# Side-chain swaps in a minibinder against a BMC domain protein

The target was a BMC domain-containing protein from the Terrabacteria group, possibly a single domain of a longer chain. Its binding site combined a largely nonpolar helical face with neighbouring strands and loops.

Target sequence: MKPQQHALGMIETKGVAGLVAAADAAAKTADVRVTLYEKADAGLVTIYVLGEVAAVKASVDAGGEAARQVGQLLATHVIPRPDASLWNMLEKLMPPE

Starting 80-residue minibinder: MTIEEIVEKLNRDDDNFEEKVEELFDLALEAAKKAPGSSYESRAVILIFNLMKKNGFKQGKISRVLSVLKRYVKKKFGEQ

In silico complex, binder last:
Amino acid sequence: MKPQQHALGMIETKGVAGLVAAADAAAKTADVRVTLYEKADAGLVTIYVLGEVAAVKASVDAGGEAARQVGQLLATHVIPRPDASLWNMLEKLMPPE
Amino acid sequence: MTIEEIVEKLNRDDDNFEEKVEELFDLALEAAKKAPGSSYESRAVILIFNLMKKNGFKQGKISRVLSVLKRYVKKKFGEQ
Repeated sequence: MKPQQHALGMIETKGVAGLVAAADAAAKTADVRVTLYEKADAGLVTIYVLGEVAAVKASVDAGGEAARQVGQLLATHVIPRPDASLWNMLEKLMPPE
Repeated sequence: MTIEEIVEKLNRDDDNFEEKVEELFDLALEAAKKAPGSSYESRAVILIFNLMKKNGFKQGKISRVLSVLKRYVKKKFGEQ
């Protein structure tokens, strides 16, 4: 995956119901990679979505809507061209390809 | 079965898929309760997801696992 050609999507949720609903919807909506990270012990989980910008936007929209329906959706964000420092930080959170 | 054994079997075939995912979640919950923190249900899901990625699950199978988890979480923690 080439970092400069891929967007980063983020879906921030609270609670396990919202988490699994958002992850399920994001993973099945478009050709994206999905990973999960718990930011703090307060049950705040961010779903990271990686792929082409159109795919990421679709998956984040679908995941956000799914989370809203069954749990707490806190935020969504899409960064169309994340810079290299952001990718270096995320690499520590991702399993190797 | 251990968590690792269930994950390997889920990757290999579809026999008793839903039952295996449900058992996997129950075991992941117990493992998550051993660590400090208040959000062990979410950590159980994160553990499962990381194991799927580590074991090279294709997106289609990840989606199937997530679909079962979504239904099981609702059944286990939702209203009845």

In the starting design, binder helix 4 lay along the target helix carrying V16, V20 and D24. Binder helix 3 reached from that helix across to target strand residues V34, T35, L36 and E38. All structures and binding effects described here were computed, not measured. Each variant carried one swap in the binder and was compared with the current lead, initially the starting design.

## An outlying loop and helix 3

D13T scored about the same as the starting design and was not kept. This binder loop position made no steady contact with the target as either aspartate or threonine, so removing its charge had little apparent bearing on the interface.

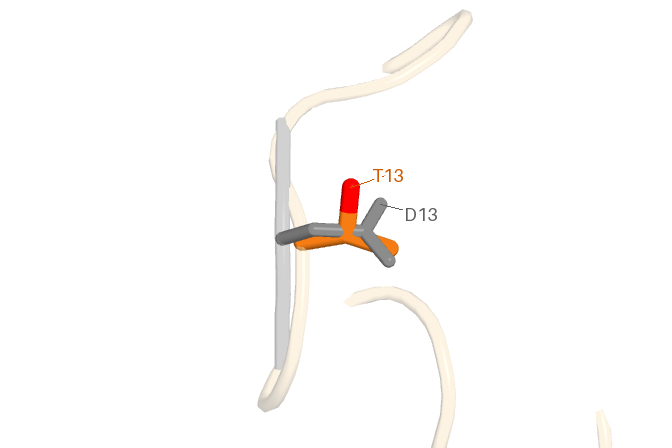
The D13T swap, with no target residue near enough to draw; in the close-ups, the old side chain is gray, the new one orange and target residues blue. In every panel, a dashed line is a polar contact in that particular model; some don't hold up in repeat predictions, and the text doesn't count them.

S42L was predicted to impair binding. The serine in binder helix 3 had only grazed target G15, V16, L19 and V45. Leucine packed against G15, V16, L19 and G43, but binder F77 lost its contact with target V16. A branched, nonpolar side chain may have fitted poorly beside this loop backbone and disturbed the packing nearby.

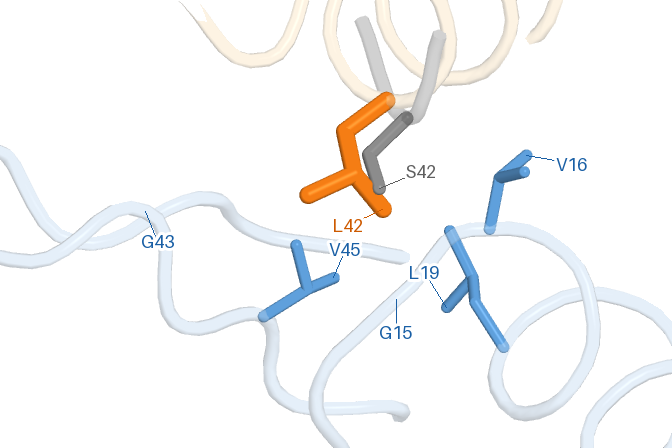
S42L beside target G15, V16, L19, G43 and V45.

## Helix 4 and the end of helix 3

L69Y scored far below the current lead. Leucine and tyrosine both made only marginal contact with target V20, so the contacts did not explain the drop. The larger ring may have upset the binder's own packing.

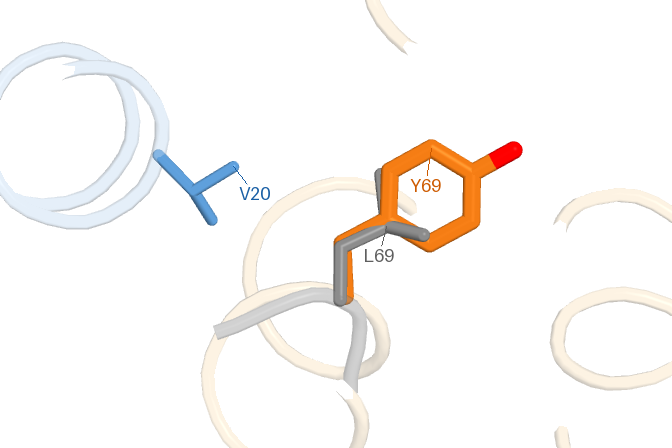
L69Y near target V20.

L66Q was predicted to impair binding severely. The leucine in binder helix 4 had rested on target A23 and D24, whereas the glutamine variant could not be placed on the target with confidence. Covering an alanine methyl group suits a hydrophobic side chain, and a polar amide would probably have given up water there with little in return.

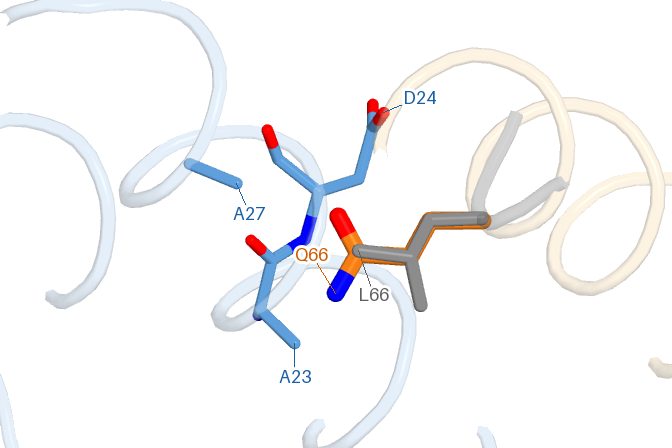
L66Q with target A23, D24 and A27, the variant superimposed on the earlier design's pose.

With K53N, predicted binding was essentially unchanged. The lysine in binder helix 3 had sat near the like charge of target R33. Asparagine removed that pairing and touched target P95. Elsewhere, binder S42 gained a hydrogen bond to the backbone of target V16, while binder S38 lost one to the backbone of target D41. These changes may have offset each other, and the lysine stayed.

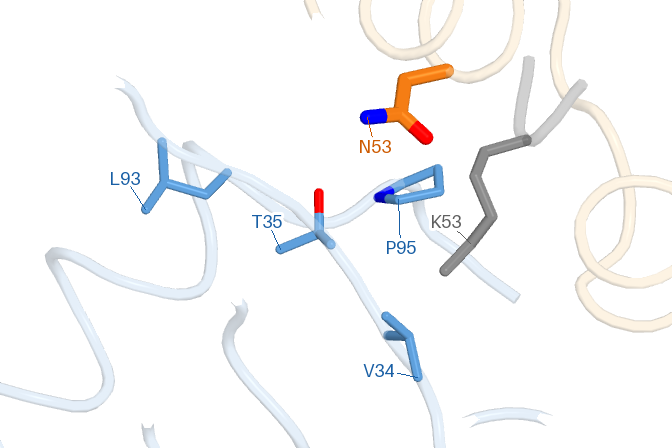
K53N among target V34, T35, L93 and P95.

V73A fell far below the current lead. The valine in binder helix 4 had packed against target V16 and V20, and with alanine no reliable binding arrangement emerged. Removing two methyl groups probably left a gap in the hydrophobic contact between the helices.

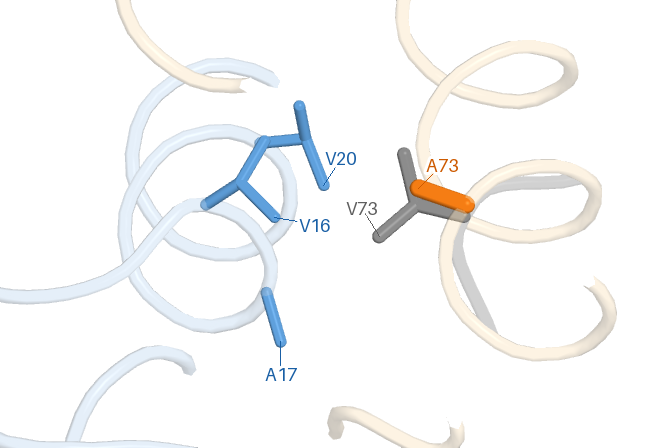
V73A with target V16, A17 and V20, the variant overlaid on the earlier design's pose.

F77Y made no appreciable difference to predicted binding and was set aside. Phenylalanine had packed on target V16, which tyrosine only brushed, and the hydrogen bond from binder S38 to the target D41 backbone disappeared. Neither contact seemed critical.

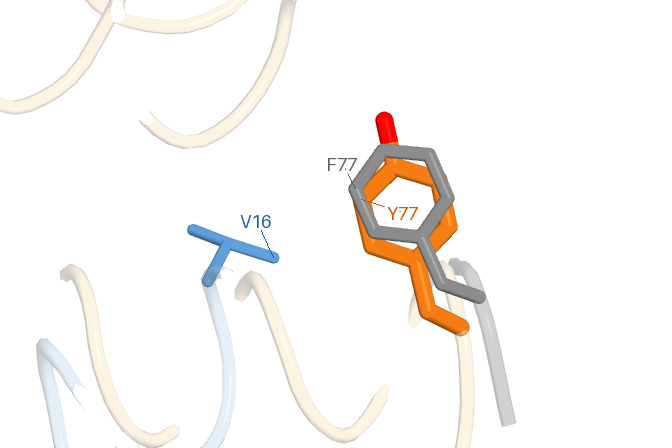
F77Y next to target V16.

For K70Y, the prediction was a large impairment of binding. The lysine in binder helix 4 had laid its aliphatic stem across target V20 and A21 and formed a salt bridge with D24. Tyrosine preserved the packing but could not supply the charge. Elsewhere, binder R43 exchanged packing on target E38 for a salt bridge, binder V45 reached target V16, and binder S38 lost its hydrogen bond to target D41. The missing bridge to D24 was the likeliest cause of the decline.

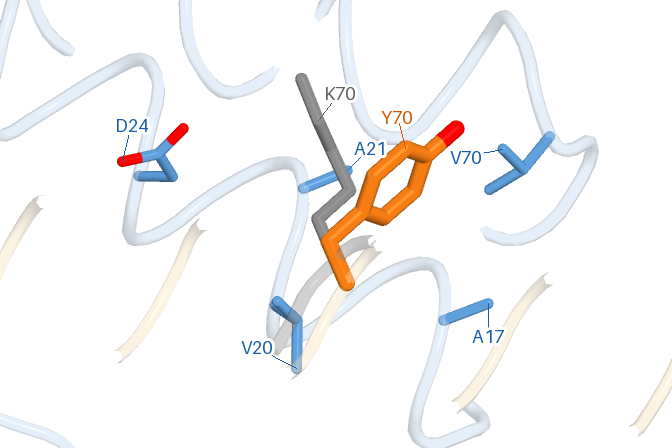
K70Y with target A17, V20, A21 and D24.

K70R scored above the starting design and became the current lead. Arginine retained the packing on target V20 and A21 and the salt bridge with D24, and it also packed against D24. Its longer reach and broad guanidinium group probably engaged the aspartate more fully. The gain came despite a close approach to positively charged target K28 and the loss of the hydrogen bond between binder S38 and target D41.

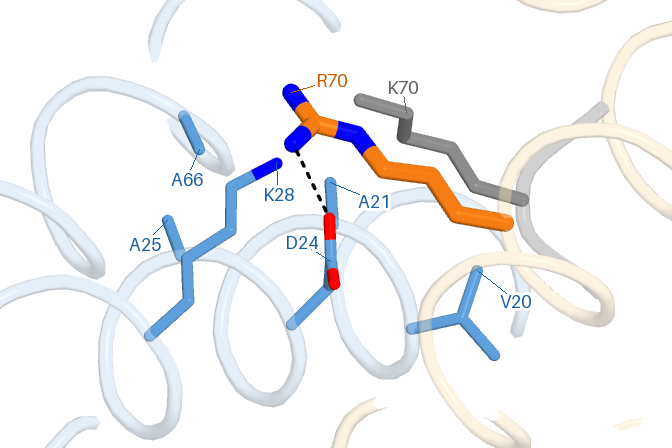
K70R with target V20, A21, D24 and K28.

## Helices 3 and 4 at the target's loops and strands

S42E scored level with the current lead and was not adopted. Where serine had made glancing contacts, glutamate packed on target G15, V16, L19 and V45 and hydrogen-bonded to the G15 backbone. That polar partner may explain why glutamate was tolerated where leucine was not, although the cost of partly burying a charge could have cancelled any benefit.

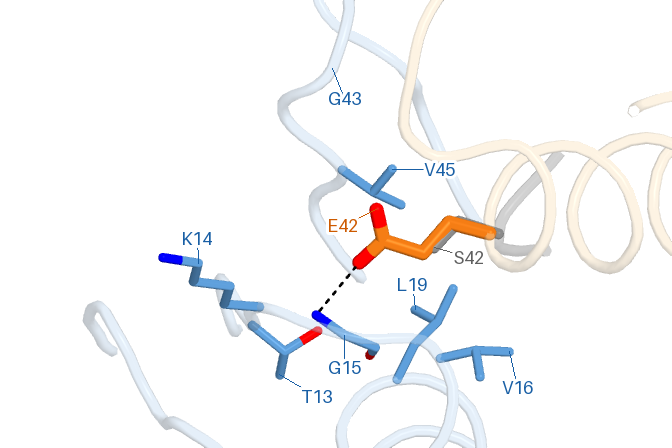
S42E beside target G15, V16, L19 and V45.

Q59M was predicted to improve binding greatly, and the K70R/Q59M design took over as the current lead. The glutamine in binder helix 4 had only skimmed target A27, V32, R33 and V34. Methionine packed against R33, V34 and P95, and its backbone formed a hydrogen bond with that of P96. Binder F49 also gained contact with target P95, and binder K53 hydrogen-bonded to target T35. The flexible, nonpolar side chain appeared to help seat the target's proline-rich C-terminal tail against the binder, extending the interface.

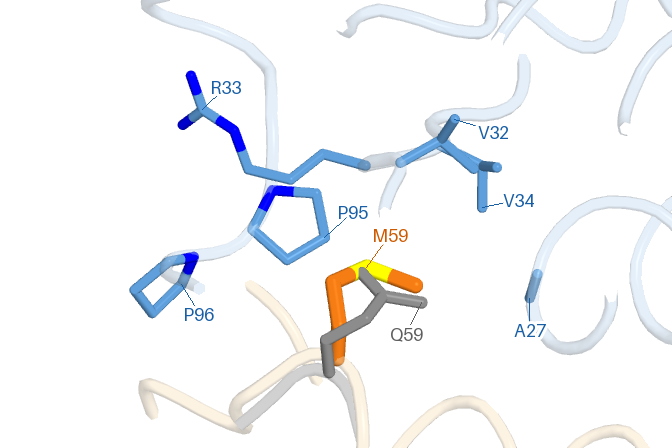
Q59M with target A27, R33, V34, P95 and P96.

S42E, now made in the K70R/Q59M background, left predicted binding about where it was. Glutamate again replaced the light contacts of serine with packing on target G15, V16, L19 and V45 and a hydrogen bond to the G15 backbone. As before, extra contacts brought no net advantage, and the serine remained.

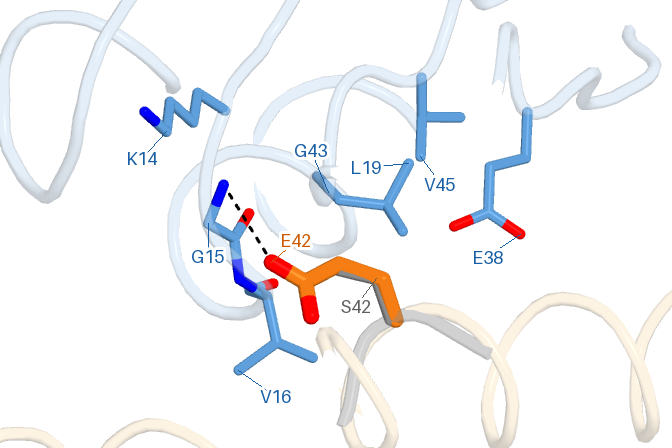
S42E in the K70R/Q59M background, with target G15, V16, L19 and V45.

F57V was roughly neutral in the predictions and was not carried forward. In this binder loop, both phenylalanine and valine lay at the fringe of target P95 and P96. The aromatic ring evidently contributed little to holding the tail.

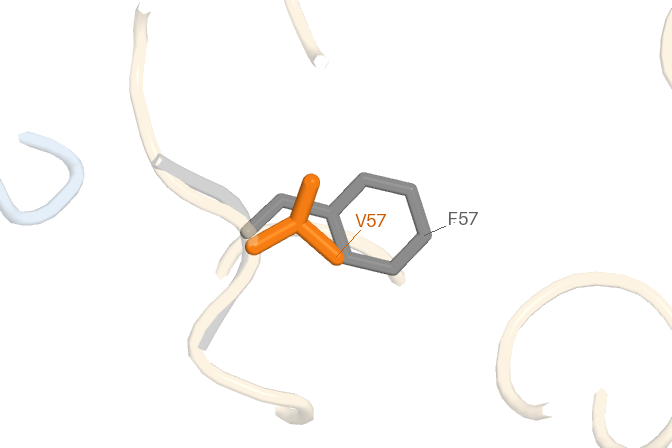
F57V, with no target residue close enough to be shown.

K53R scored far below the current lead. By this stage, the binder's lysine hydrogen-bonded to target T35 and the L93 backbone while packing on P95. Arginine replaced all of this with a hydrogen bond to the target V34 backbone. Binder S39, K58 and F77 also lost their contacts with target G43, E97 and V16, respectively. The bulkier head group probably did not fit between strand and tail, and it may have shifted the binder. The smaller asparagine had been tolerated, but before the lysine acquired these contacts.

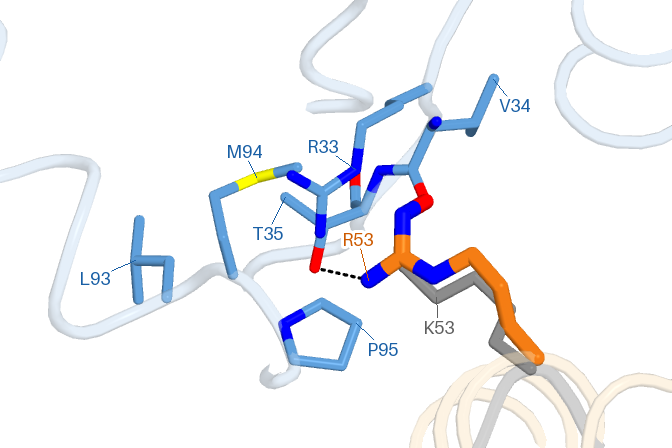
K53R with target V34, T35, L93 and P95, the earlier binder superimposed on the new pose.

A large loss of predicted binding followed M59W. Tryptophan packed on target R33, V34 and P95, as methionine had, and also reached A27. However, the backbone hydrogen bond to P96 was gone, as were the contacts of binder K53 with target T35 and binder K58 with target E97. The rigid indole probably displaced the tail, suggesting that shape mattered here as well as hydrophobicity.

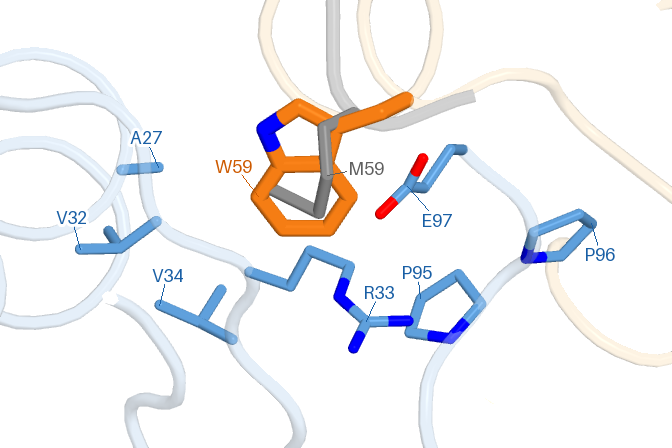
M59W with target A27, R33, V34, P95, P96 and E97.

## Helix 4 along the target helix

S67R scored on a par with the current lead, which was retained. The serine had made a backbone-mediated hydrogen bond with target D24. Arginine packed on D24 without forming a salt bridge and came close to target K28. With binder R70 already paired to the aspartate, another positive charge apparently had little to offer.

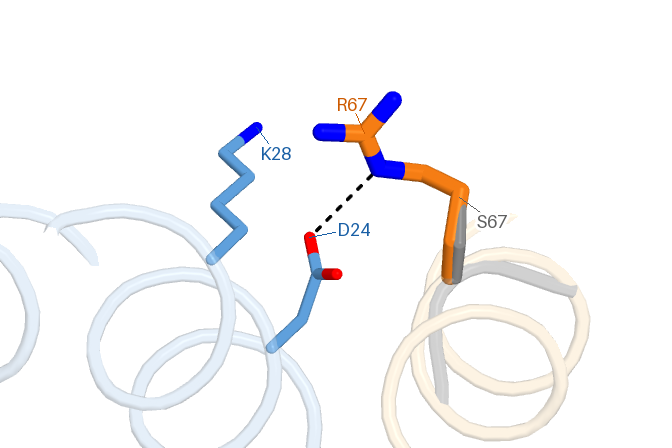
S67R near target D24 and K28.

V73Y was predicted to impair binding sharply. In the current lead, the valine packed on target V16, A17 and V20, but tyrosine kept only V16. Binder S39 and S63 gained hydrogen bonds to target E38 and D24, and binder M59 reached target A27. Meanwhile, binder E41, F49 and K58 lost their packing on target V16, P95 and E97, respectively. Such scattered changes suggested that the ring had shifted the whole binder. Taken with V73A, the result pointed to a narrow size preference at this position.

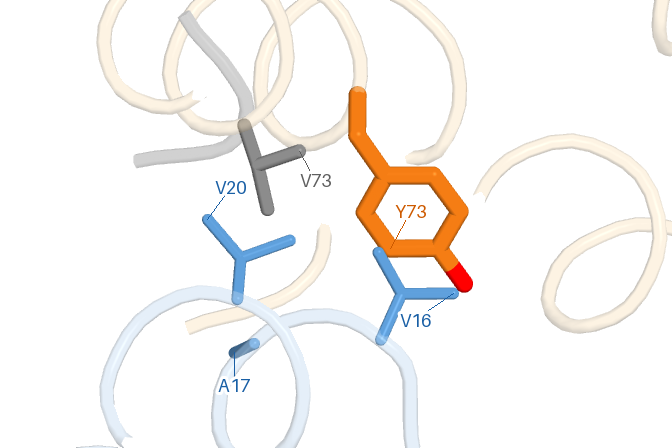
V73Y against target V16, A17 and V20.

## What the target wants from a binder

The best design overall was K70R/Q59M, which scored far above the starting design and had a confidently predicted interface.

Final sequence: MTIEEIVEKLNRDDDNFEEKVEELFDLALEAAKKAPGSSYESRAVILIFNLMKKNGFKMGKISRVLSVLRRYVKKKFGEQ

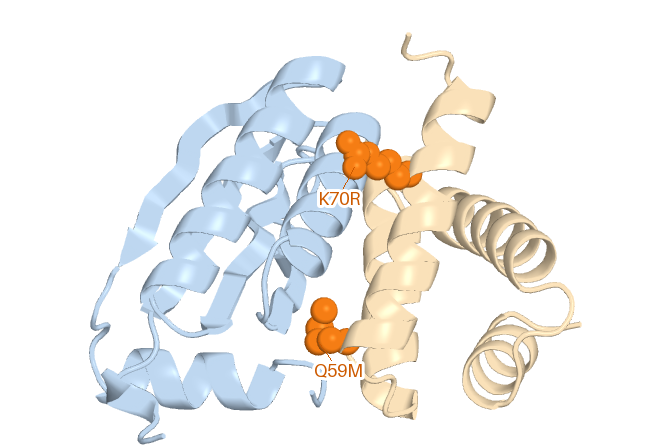
The final complex, with the target in pale blue, the binder in pale orange and the side chains changed from the start as orange spheres.

Along the target helix, the predictions favored closely fitting hydrophobic side chains: valine at binder position 73 against V16, A17 and V20, and leucine at 66 against A23 and D24. Position 70 called for a long, positive side chain to cross target V20 and A21 and pair with D24, with arginine preferred over lysine.

Between the target's strand and tail, the predictions favored flexible methionine at binder position 59 against R33, V34 and P95. Alongside it, lysine at 53 linked target T35 to the L93 backbone. Binder V45, I46 and F49 supplied nonpolar packing across the target's helix and strands, but they were never varied, so their preferences remained unknown.

The predictions argued against large aromatic rings at binder positions 59, 69, 70 and 73, as well as alanine at 73, glutamine at 66, arginine at 53 and leucine at 42. The swaps tried at 13, 57, 67 and 77 mattered little. Added bulk or contacts did not ensure a better design, and both predicted gains came from flexible side chains that matched the local shape and chemistry of the target.